# Nanobody substitutions against an AlpA family phage regulatory protein

The starting design is a 112-residue nanobody (VHH) that sits against a mostly helical surface of a bacterial AlpA family phage regulatory protein. All structures and binding effects here are computed rather than measured, and may be mistaken.

Target sequence: MAKGTASSAAGTIPDALKNFDQLPSSGFVRQPIVESLYSISGATVWRWSKTGRIPKPTKLSAGITAWNVGELRQSLAAQ

Starting nanobody: EVQLVESGGGLVQAGGSLRLSCVASGISSLSNYMAWYRQPPGNERDWVATIIGRRTYYADSVKGRFTVSRDNAKNTLYLQMNSLEPEDTATYYCWDGNKRIWGQGTLVTVSS

Here is the predicted structure of the unmutated complex.
């Protein structure tokens, strides 16, 4: 778990990209990082996930939904 | 095989400017997701800027002074660095976020 560098709070978007670059492709990220990667709102993240424009999320456990890093990298490369 | 090669580093006085370049060798293109990192002497590699398509993101320490851009026709990534400060002294690396490869680095030294 990232200490103090993985927060989705104000001013954390640049740190989220640094953390994303360092994550293994088998890793997962939560919604704020997906918003940053595509420069979209949370509502759009969910809508695009449903339509397949971006990878669908995985429910890692109750109340925890996240996106696979490797799938996001492949999606971003295709743009 | 793909290599990233940075250039444009050198010695510059505080307040000065430099433009760094990163080119991909061979028949491969730069990825849609590219970044610049820097490693100050004796320190860990720090994130500087990311470009995804036309979207750009900057570390707070360089925001307003540095500009990342790309020229797809020349297969080249740029980092324009203005108002340089001694704490910007570092080896600057190009990072391809899709291929997950680093360039060899170009040294920037900012003297006071």
């Amino acid at each position: 778990m990232a200490k103090g560098t993985a927060s989705s709070a104000a001013g954390t978007i640049p740190d989220a990209l640094k953390n994303f670059d360092q994550l293994p492709s088998s890793g997962f990220v939560r919604q704020p990082i997906v918003e940053s990667l595509y420069s979209i709102s949370g509502a759009t993240v969910w809508r695009w996930s449903k339509t397949g424009r971006i990878p669908k999320p995985t429910k890692l456990s109750a109340g925890i939904t996240a996106w696979n890093v490797g799938e996001l990298r492949q999606s971003l490369a295709a743009q | 095989e793909v290599q990233l090669v940075e250039s444009g580093g050198g010695l510059v006085q505080a307040g000065g400017s430099l433009r760094l370049s990163c080119v991909a060798s061979g028949i491969s293109s730069l990825s849609n997701y590219m970044a610049w990192y820097r490693q100050p002497p004796g320190n860990e590699r720090d994130w500087v800027a990311t470009i995804i398509g036309r979207r750009t993101y900057y570390a707070d320490s360089v925001k307003g002074r540095f500009t990342v851009s790309r020229d797809n026709a020349k297969n080249t990534l740029y980092l324009q660095m203005n108002s340089l400060e001694p704490e910007d002294t570092a080896t600057y690396y190009c990072w391809d976020g899709n291929k997950r490869i680093w360039g060899q680095g170009t040294l920037v030294t900012v003297s006071s």

Numbering is sequential along each chain, not by an antibody scheme. The nanobody's Tyr33 (CDR1) and Tyr37 (framework) hydrogen-bond to the target's Asp21, and Trp95 (CDR3) rests against it. Framework Trp47 and CDR2 residues Thr50 and Tyr57 together cover the target's Ile13, Pro14, Leu17 and Lys18, and framework Asp46 forms a salt bridge with that lysine. The nanobody's Asn32, Asn98 and Arg100 reach the target's helix around Arg73, Leu76 and Ala77.

Each round modifies the best design so far, called the template, and is compared with it.

## Round 1: asparagine 32 to lysine, asparagine 98 to leucine

Together these substitutions give a predicted gain and become the template. In CDR1, Lys32 packs against the target's Leu76, whose backbone Asn32 had hydrogen-bonded. In CDR3, Asn98 touched only the target's Ala77, whereas Leu98 also covers Arg73 and Leu76, a largely nonpolar surface that plausibly suits leucine. The nanobody's Trp95 adds a hydrogen bond to the target's Asp21. Neither substitution can be credited alone.

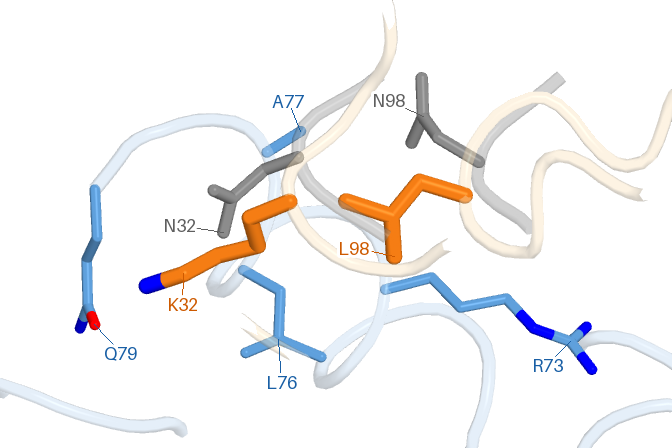
Asparagine 32 to lysine and asparagine 98 to leucine near target Arg73, Leu76, Ala77 and Gln79, with old side chains gray, new ones orange and target residues blue. Dashes in these pictures mark polar contacts in a single prediction; the description keeps to bonds found in a majority of the models.

## Round 2: lysine 32 to glycine

This substitution is computed to be favorable and is carried forward. Lysine's packing on the target's Leu76 gives way to a backbone-to-backbone hydrogen bond with Ala77, perhaps because glycine lets CDR1 approach more closely. The nanobody's Ile52 moves from the target's Leu37 to Leu76, and its Arg55 hydrogen-bonds to the target's Gln79.

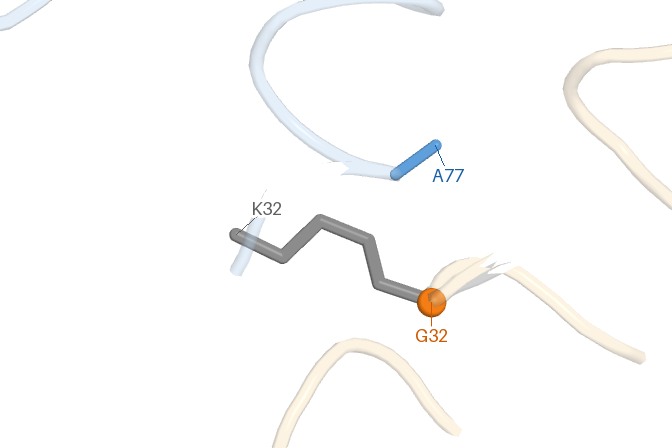
Lysine 32 to glycine beside target Ala77, with the old nanobody laid onto the new pose.

## Round 3: tryptophan 95 to arginine

The result is a large predicted loss, so the template stands. Trp95 both packs against and hydrogen-bonds to the target's Asp21, while the arginine variant has no reliable placement. A positive charge might seem ideal beside aspartate, but it apparently cannot replace the broad, rigid ring.

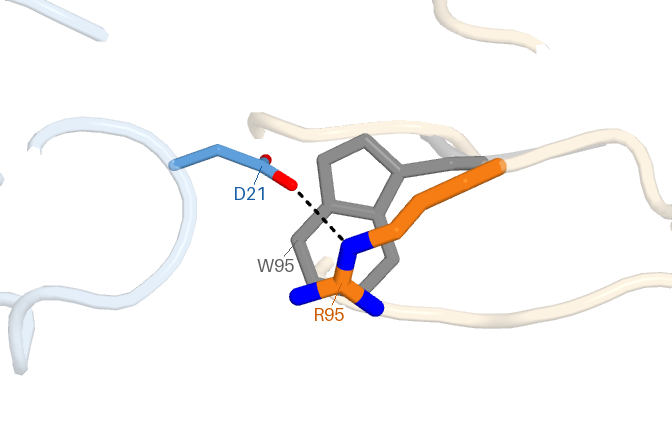
Tryptophan 95 to arginine beside target Asp21.

## Round 4: lysine 99 to arginine

Predicted binding is essentially unchanged, and the template keeps lysine. Neither side chain at this CDR3 position touches the target consistently, and the positive charge is preserved.

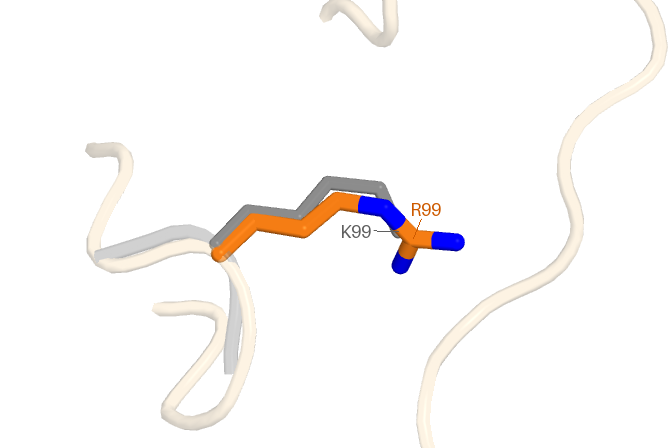
Lysine 99 to arginine, with no target residue near enough to draw.

## Round 5: tyrosine 33 to methionine

Methionine is computed to be strongly unfavorable and is dropped. Tyr33 lies against the target's Phe20, Asp21, Leu76 and Ala77 and hydrogen-bonds to Asp21. Methionine has neither the flat ring nor the hydroxyl, which may be why the complex no longer has a well-defined arrangement.

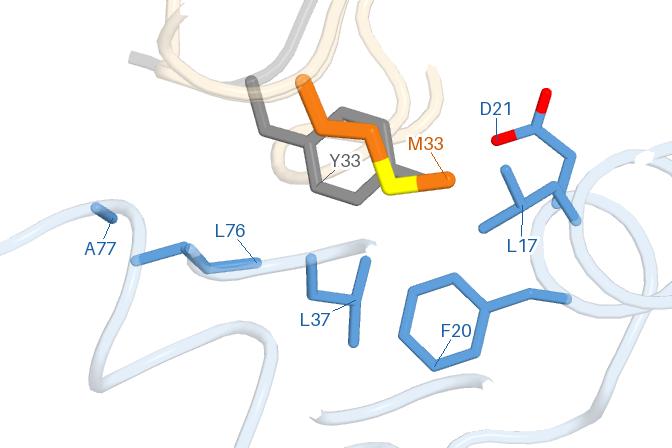
Tyrosine 33 to methionine among target Leu17, Phe20, Asp21, Leu37, Leu76 and Ala77.

## Round 6: glycine 97 to asparagine, lysine 99 to arginine

The pair brings a predicted gain, and both substitutions enter the template. Gly97 in CDR3 only grazed the target's Arg73. Asn97 packs against Phe20 and Arg73, and its amide adds a hydrogen bond to Asp21. Arg99 still makes no lasting contact and was neutral alone, so asparagine is the likely cause. The gain comes despite losing the salt bridge between nanobody Asp46 and target Lys18.

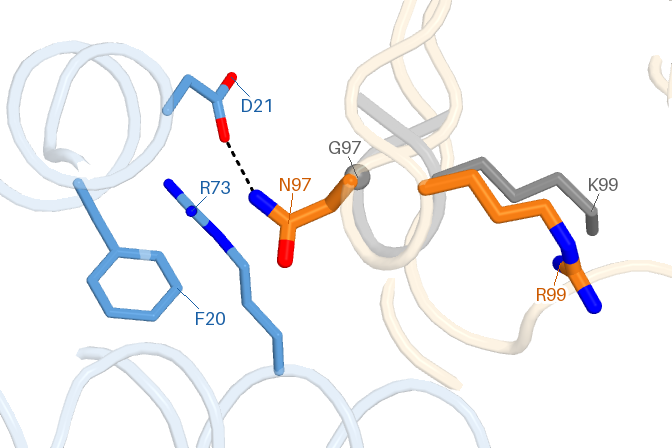
Glycine 97 to asparagine and lysine 99 to arginine, with target Phe20, Asp21 and Arg73.

## Round 7: tryptophan 95 to lysine, asparagine 97 to leucine

A large predicted loss rules out this pair. Both original side chains hydrogen-bond to the target's Asp21, and the variant cannot be placed with confidence. Lysine lacks tryptophan's ring and leucine lacks asparagine's amide, so either or both could be responsible.

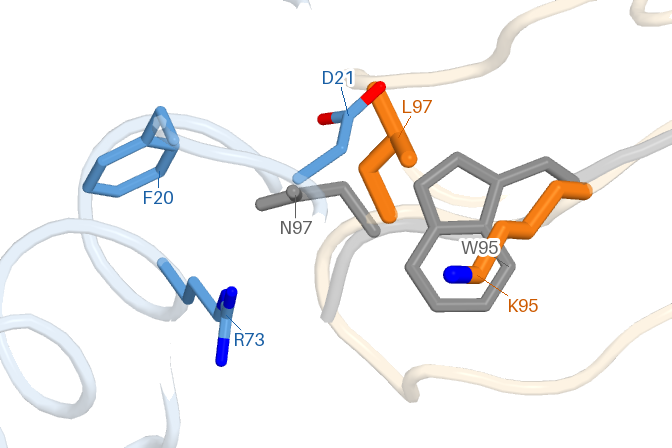
Tryptophan 95 to lysine and asparagine 97 to leucine near target Phe20, Asp21 and Arg73, with the variant laid onto the earlier pose.

## Round 8: glycine 32 to serine

Serine is computed to be highly unfavorable, and glycine stays. Gly32 bonds backbone to backbone with the target's Ala77, whereas the serine variant yields no dependable pose. Even a small side chain may hinder that approach or restrict the loop's shape.

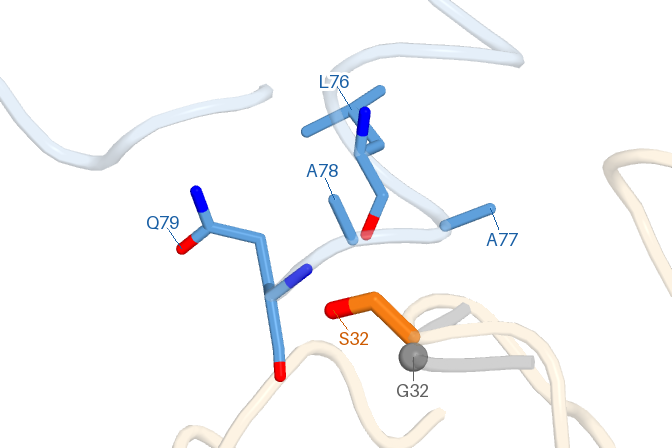
Glycine 32 to serine near target Leu76, Ala77, Ala78 and Gln79, with the variant laid onto the earlier pose.

## Round 9: tyrosine 33 to tryptophan, asparagine 97 to glutamate

These substitutions cause a large predicted loss and are discarded. Tyr33 and Asn97 each touch the target's Phe20 and hydrogen-bond to Asp21, but the variant's placement is uncertain. Tryptophan may be too bulky, and glutamate would bring negative charge close to Asp21. Their effects cannot be separated.

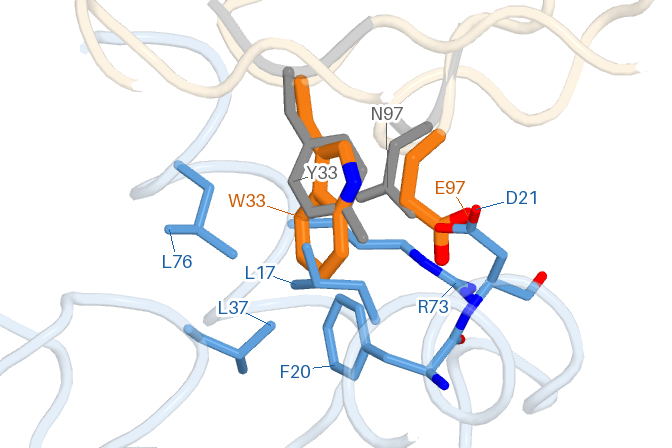
Tyrosine 33 to tryptophan and asparagine 97 to glutamate near target Leu17, Phe20, Asp21, Leu37, Arg73 and Leu76, with the variant laid onto the earlier pose.

## Round 10: glycine 32 to proline, arginine 55 to tyrosine

This combination is computed to be strongly unfavorable and is not kept. Pro32 touches the target's Ala77 but loses the backbone hydrogen bond. In CDR2, Arg55 hydrogen-bonded to the target's Leu37 backbone and lay against Tyr38 and Ser39. Tyr55 still meets Tyr38 but otherwise contacts Leu76 and Gln79, hydrogen-bonding to the latter. The whole pose shifts, and the new contacts apparently fail to compensate.

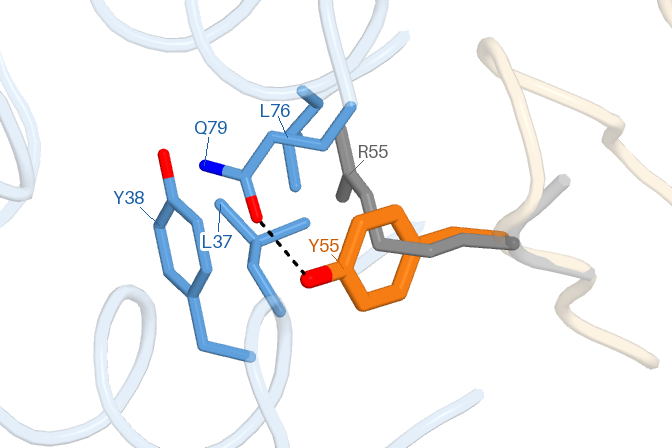
Arginine 55 to tyrosine near target Leu37, Tyr38, Leu76 and Gln79, with the old nanobody laid onto the new pose.

## Round 11: tryptophan 95 to leucine, arginine 100 to tyrosine

The predicted loss is large, and the template is retained. Leu95 hardly reaches the target's Asp21 and cannot supply tryptophan's hydrogen bond. In CDR3, Tyr100 bonds to the target's backbone at Asp21 instead of Leu23, and gives up arginine's packing on the target's Arg73. Removing the like-charge pairing there is evidently not enough to offset the pair's losses.

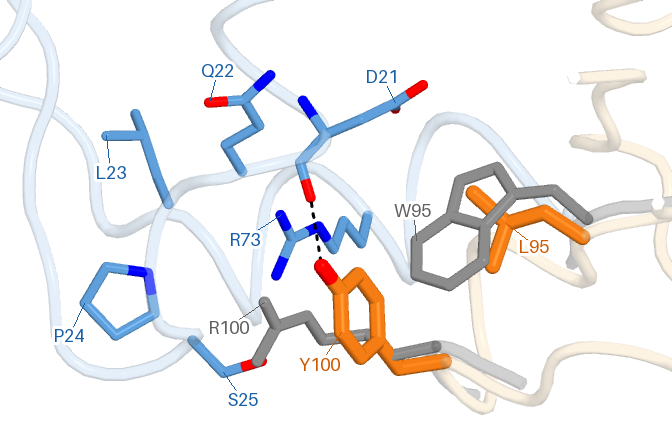
Tryptophan 95 to leucine and arginine 100 to tyrosine near target Asp21, Leu23 and Arg73.

## Round 12: leucine 98 to valine

Valine produces a large predicted loss and is set aside. Leu98 lies across the target's Arg73, Gln74 and Ala77, which the shorter valine only brushes. The nanobody's Gly32 also loses its bond to Ala77, suggesting that leucine's reach helps seat both loops.

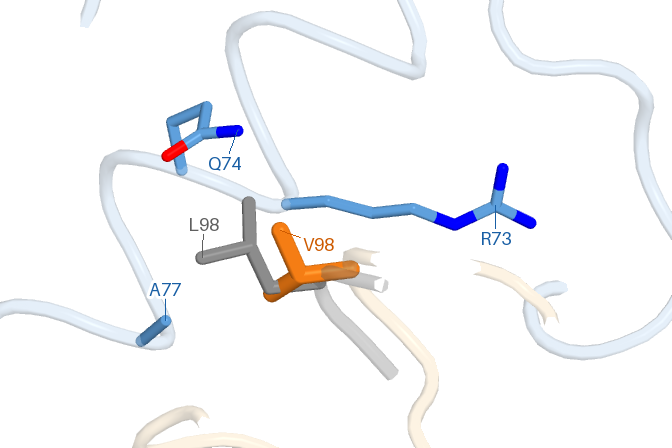
Leucine 98 to valine beside target Arg73, Gln74 and Ala77.

## Round 13: arginine 100 to tryptophan

Tryptophan is computed to be unfavorable, so arginine remains. The ring spreads over the target's Gln22, Leu23, Pro24 and Arg73, removes the like-charge pairing, and hydrogen-bonds to the backbone of Asp21 rather than Leu23. The Leu23 bond may matter, but these broader contacts do not clearly explain a loss.

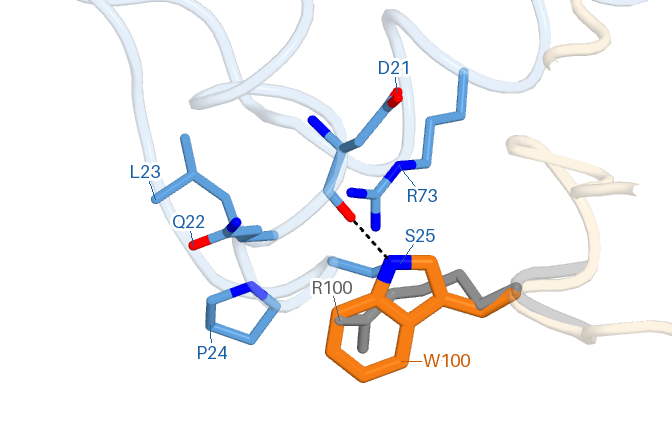
Arginine 100 to tryptophan near target Asp21, Gln22, Leu23, Pro24 and Arg73.

## Round 14: alanine 35 to isoleucine

This substitution leads to a large predicted loss and is not adopted. Ala35 in CDR1 scarcely meets the target's Asp21. Isoleucine packs against it, but the pose shifts, and the hydrogen bonds from nanobody Tyr37 to Asp21 and from Gly32 to target Ala77 disappear. The extra bulk probably disturbs the polar groups around the aspartate.

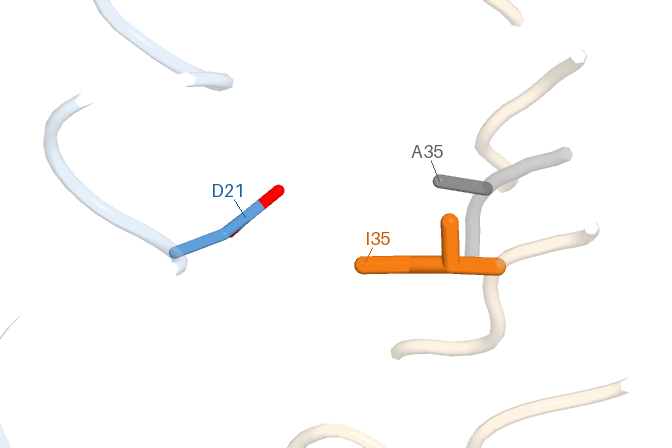
Alanine 35 to isoleucine beside target Asp21.

## Round 15: glycine 32 to asparagine

Restoring the starting residue is computed to be strongly unfavorable, and the template keeps glycine. Asn32 hydrogen-bonds to the target's Leu76 backbone and touches Ala77 and Gln79, but the backbone bond to Ala77 is gone, as is nanobody Ile52's contact with Gln79. Direct backbone pairing seems to be worth more here than side-chain contact.

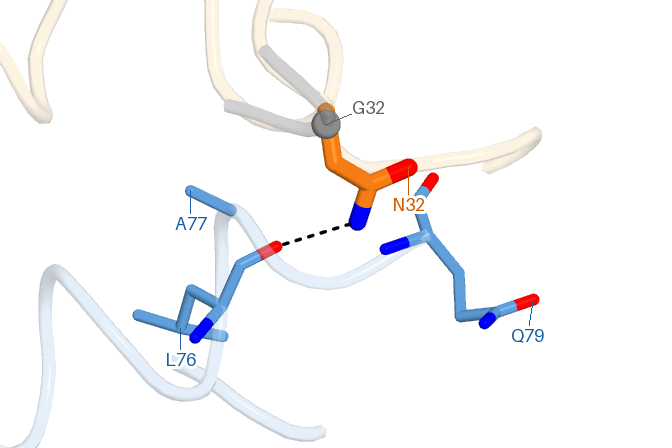
Glycine 32 to asparagine beside target Leu76, Ala77 and Gln79.

## Round 16: glycine 53 to serine, arginine 55 to glutamine

With both CDR2 substitutions there is a large predicted loss, and neither is kept. Ser53 touches the target's Gln79 and hydrogen-bonds to its backbone, where glycine made little contact. The shorter Gln55 only skims the target's Ser39, losing arginine's Leu37 backbone bond and Tyr38 packing. That lost reach is a plausible cause, though serine may contribute.

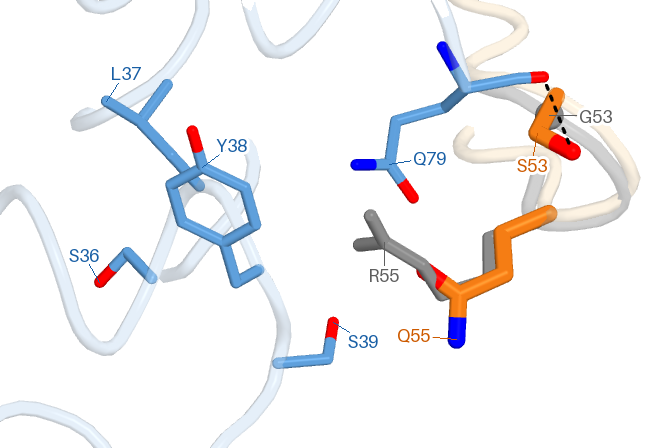
Glycine 53 to serine and arginine 55 to glutamine near target Leu37, Tyr38, Ser39 and Gln79.

## Round 17: alanine 35 to leucine, tyrosine 57 to phenylalanine

The two are computed to be highly unfavorable together, leaving the template as it is. Phe57 keeps tyrosine's packing on the target's Ile13 and Leu17 and adds Pro14. Leu35, like alanine, makes little contact with the target's Asp21, yet nanobody Tyr37 loses its hydrogen bond there, as it did with isoleucine. This points toward bulk at position 35, without clearing phenylalanine.

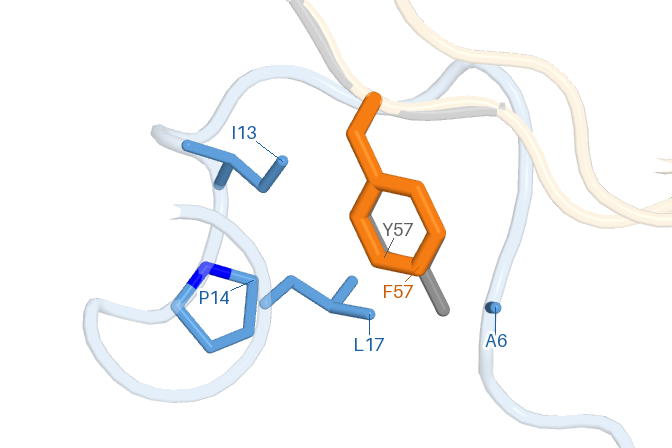
Tyrosine 57 to phenylalanine near target Ala6, Ile13, Pro14 and Leu17, with the old nanobody laid onto the new pose.

## The resulting design

The best design is the template from round 6, with a confidently modelled interface and a large predicted gain over the start. It carries asparagine 32 to glycine, glycine 97 to asparagine, asparagine 98 to leucine and lysine 99 to arginine.

Final nanobody: EVQLVESGGGLVQAGGSLRLSCVASGISSLSGYMAWYRQPPGNERDWVATIIGRRTYYADSVKGRFTVSRDNAKNTLYLQMNSLEPEDTATYYCWDNLRRIWGQGTLVTVSS

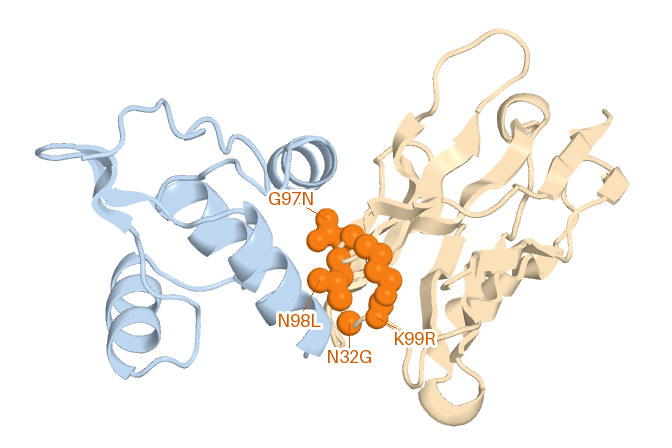
The final complex, with the target pale blue, the nanobody pale orange and side chains that differ from the start as orange spheres.

## What this target wants from a binder

The predictions favor surrounding the target's Asp21 with uncharged hydrogen-bond donors: the nanobody's Tyr33, Tyr37, Trp95 and Asn97. Variants with a positive residue at 95, or with more bulk than alanine at 35, all show large predicted losses, as do those replacing Tyr33.

Along the target's helix from Arg73 to Ala77, the predictions favor glycine at nanobody position 32 for backbone pairing, and leucine's nonpolar reach at 98. Arg100 is preferred to tryptophan despite lying near the target's Arg73, while position 99 accepts lysine or arginine.

The nanobody's Trp47, Thr50 and Tyr57 cover the nonpolar patch at target Ile13, Pro14 and Leu17, and its long Arg55 reaches the target's Leu37 backbone, although none of these is tested alone. Above all, the predictions argue against adding contact at the expense of the hydrogen bonds to the target's Asp21 and Ala77.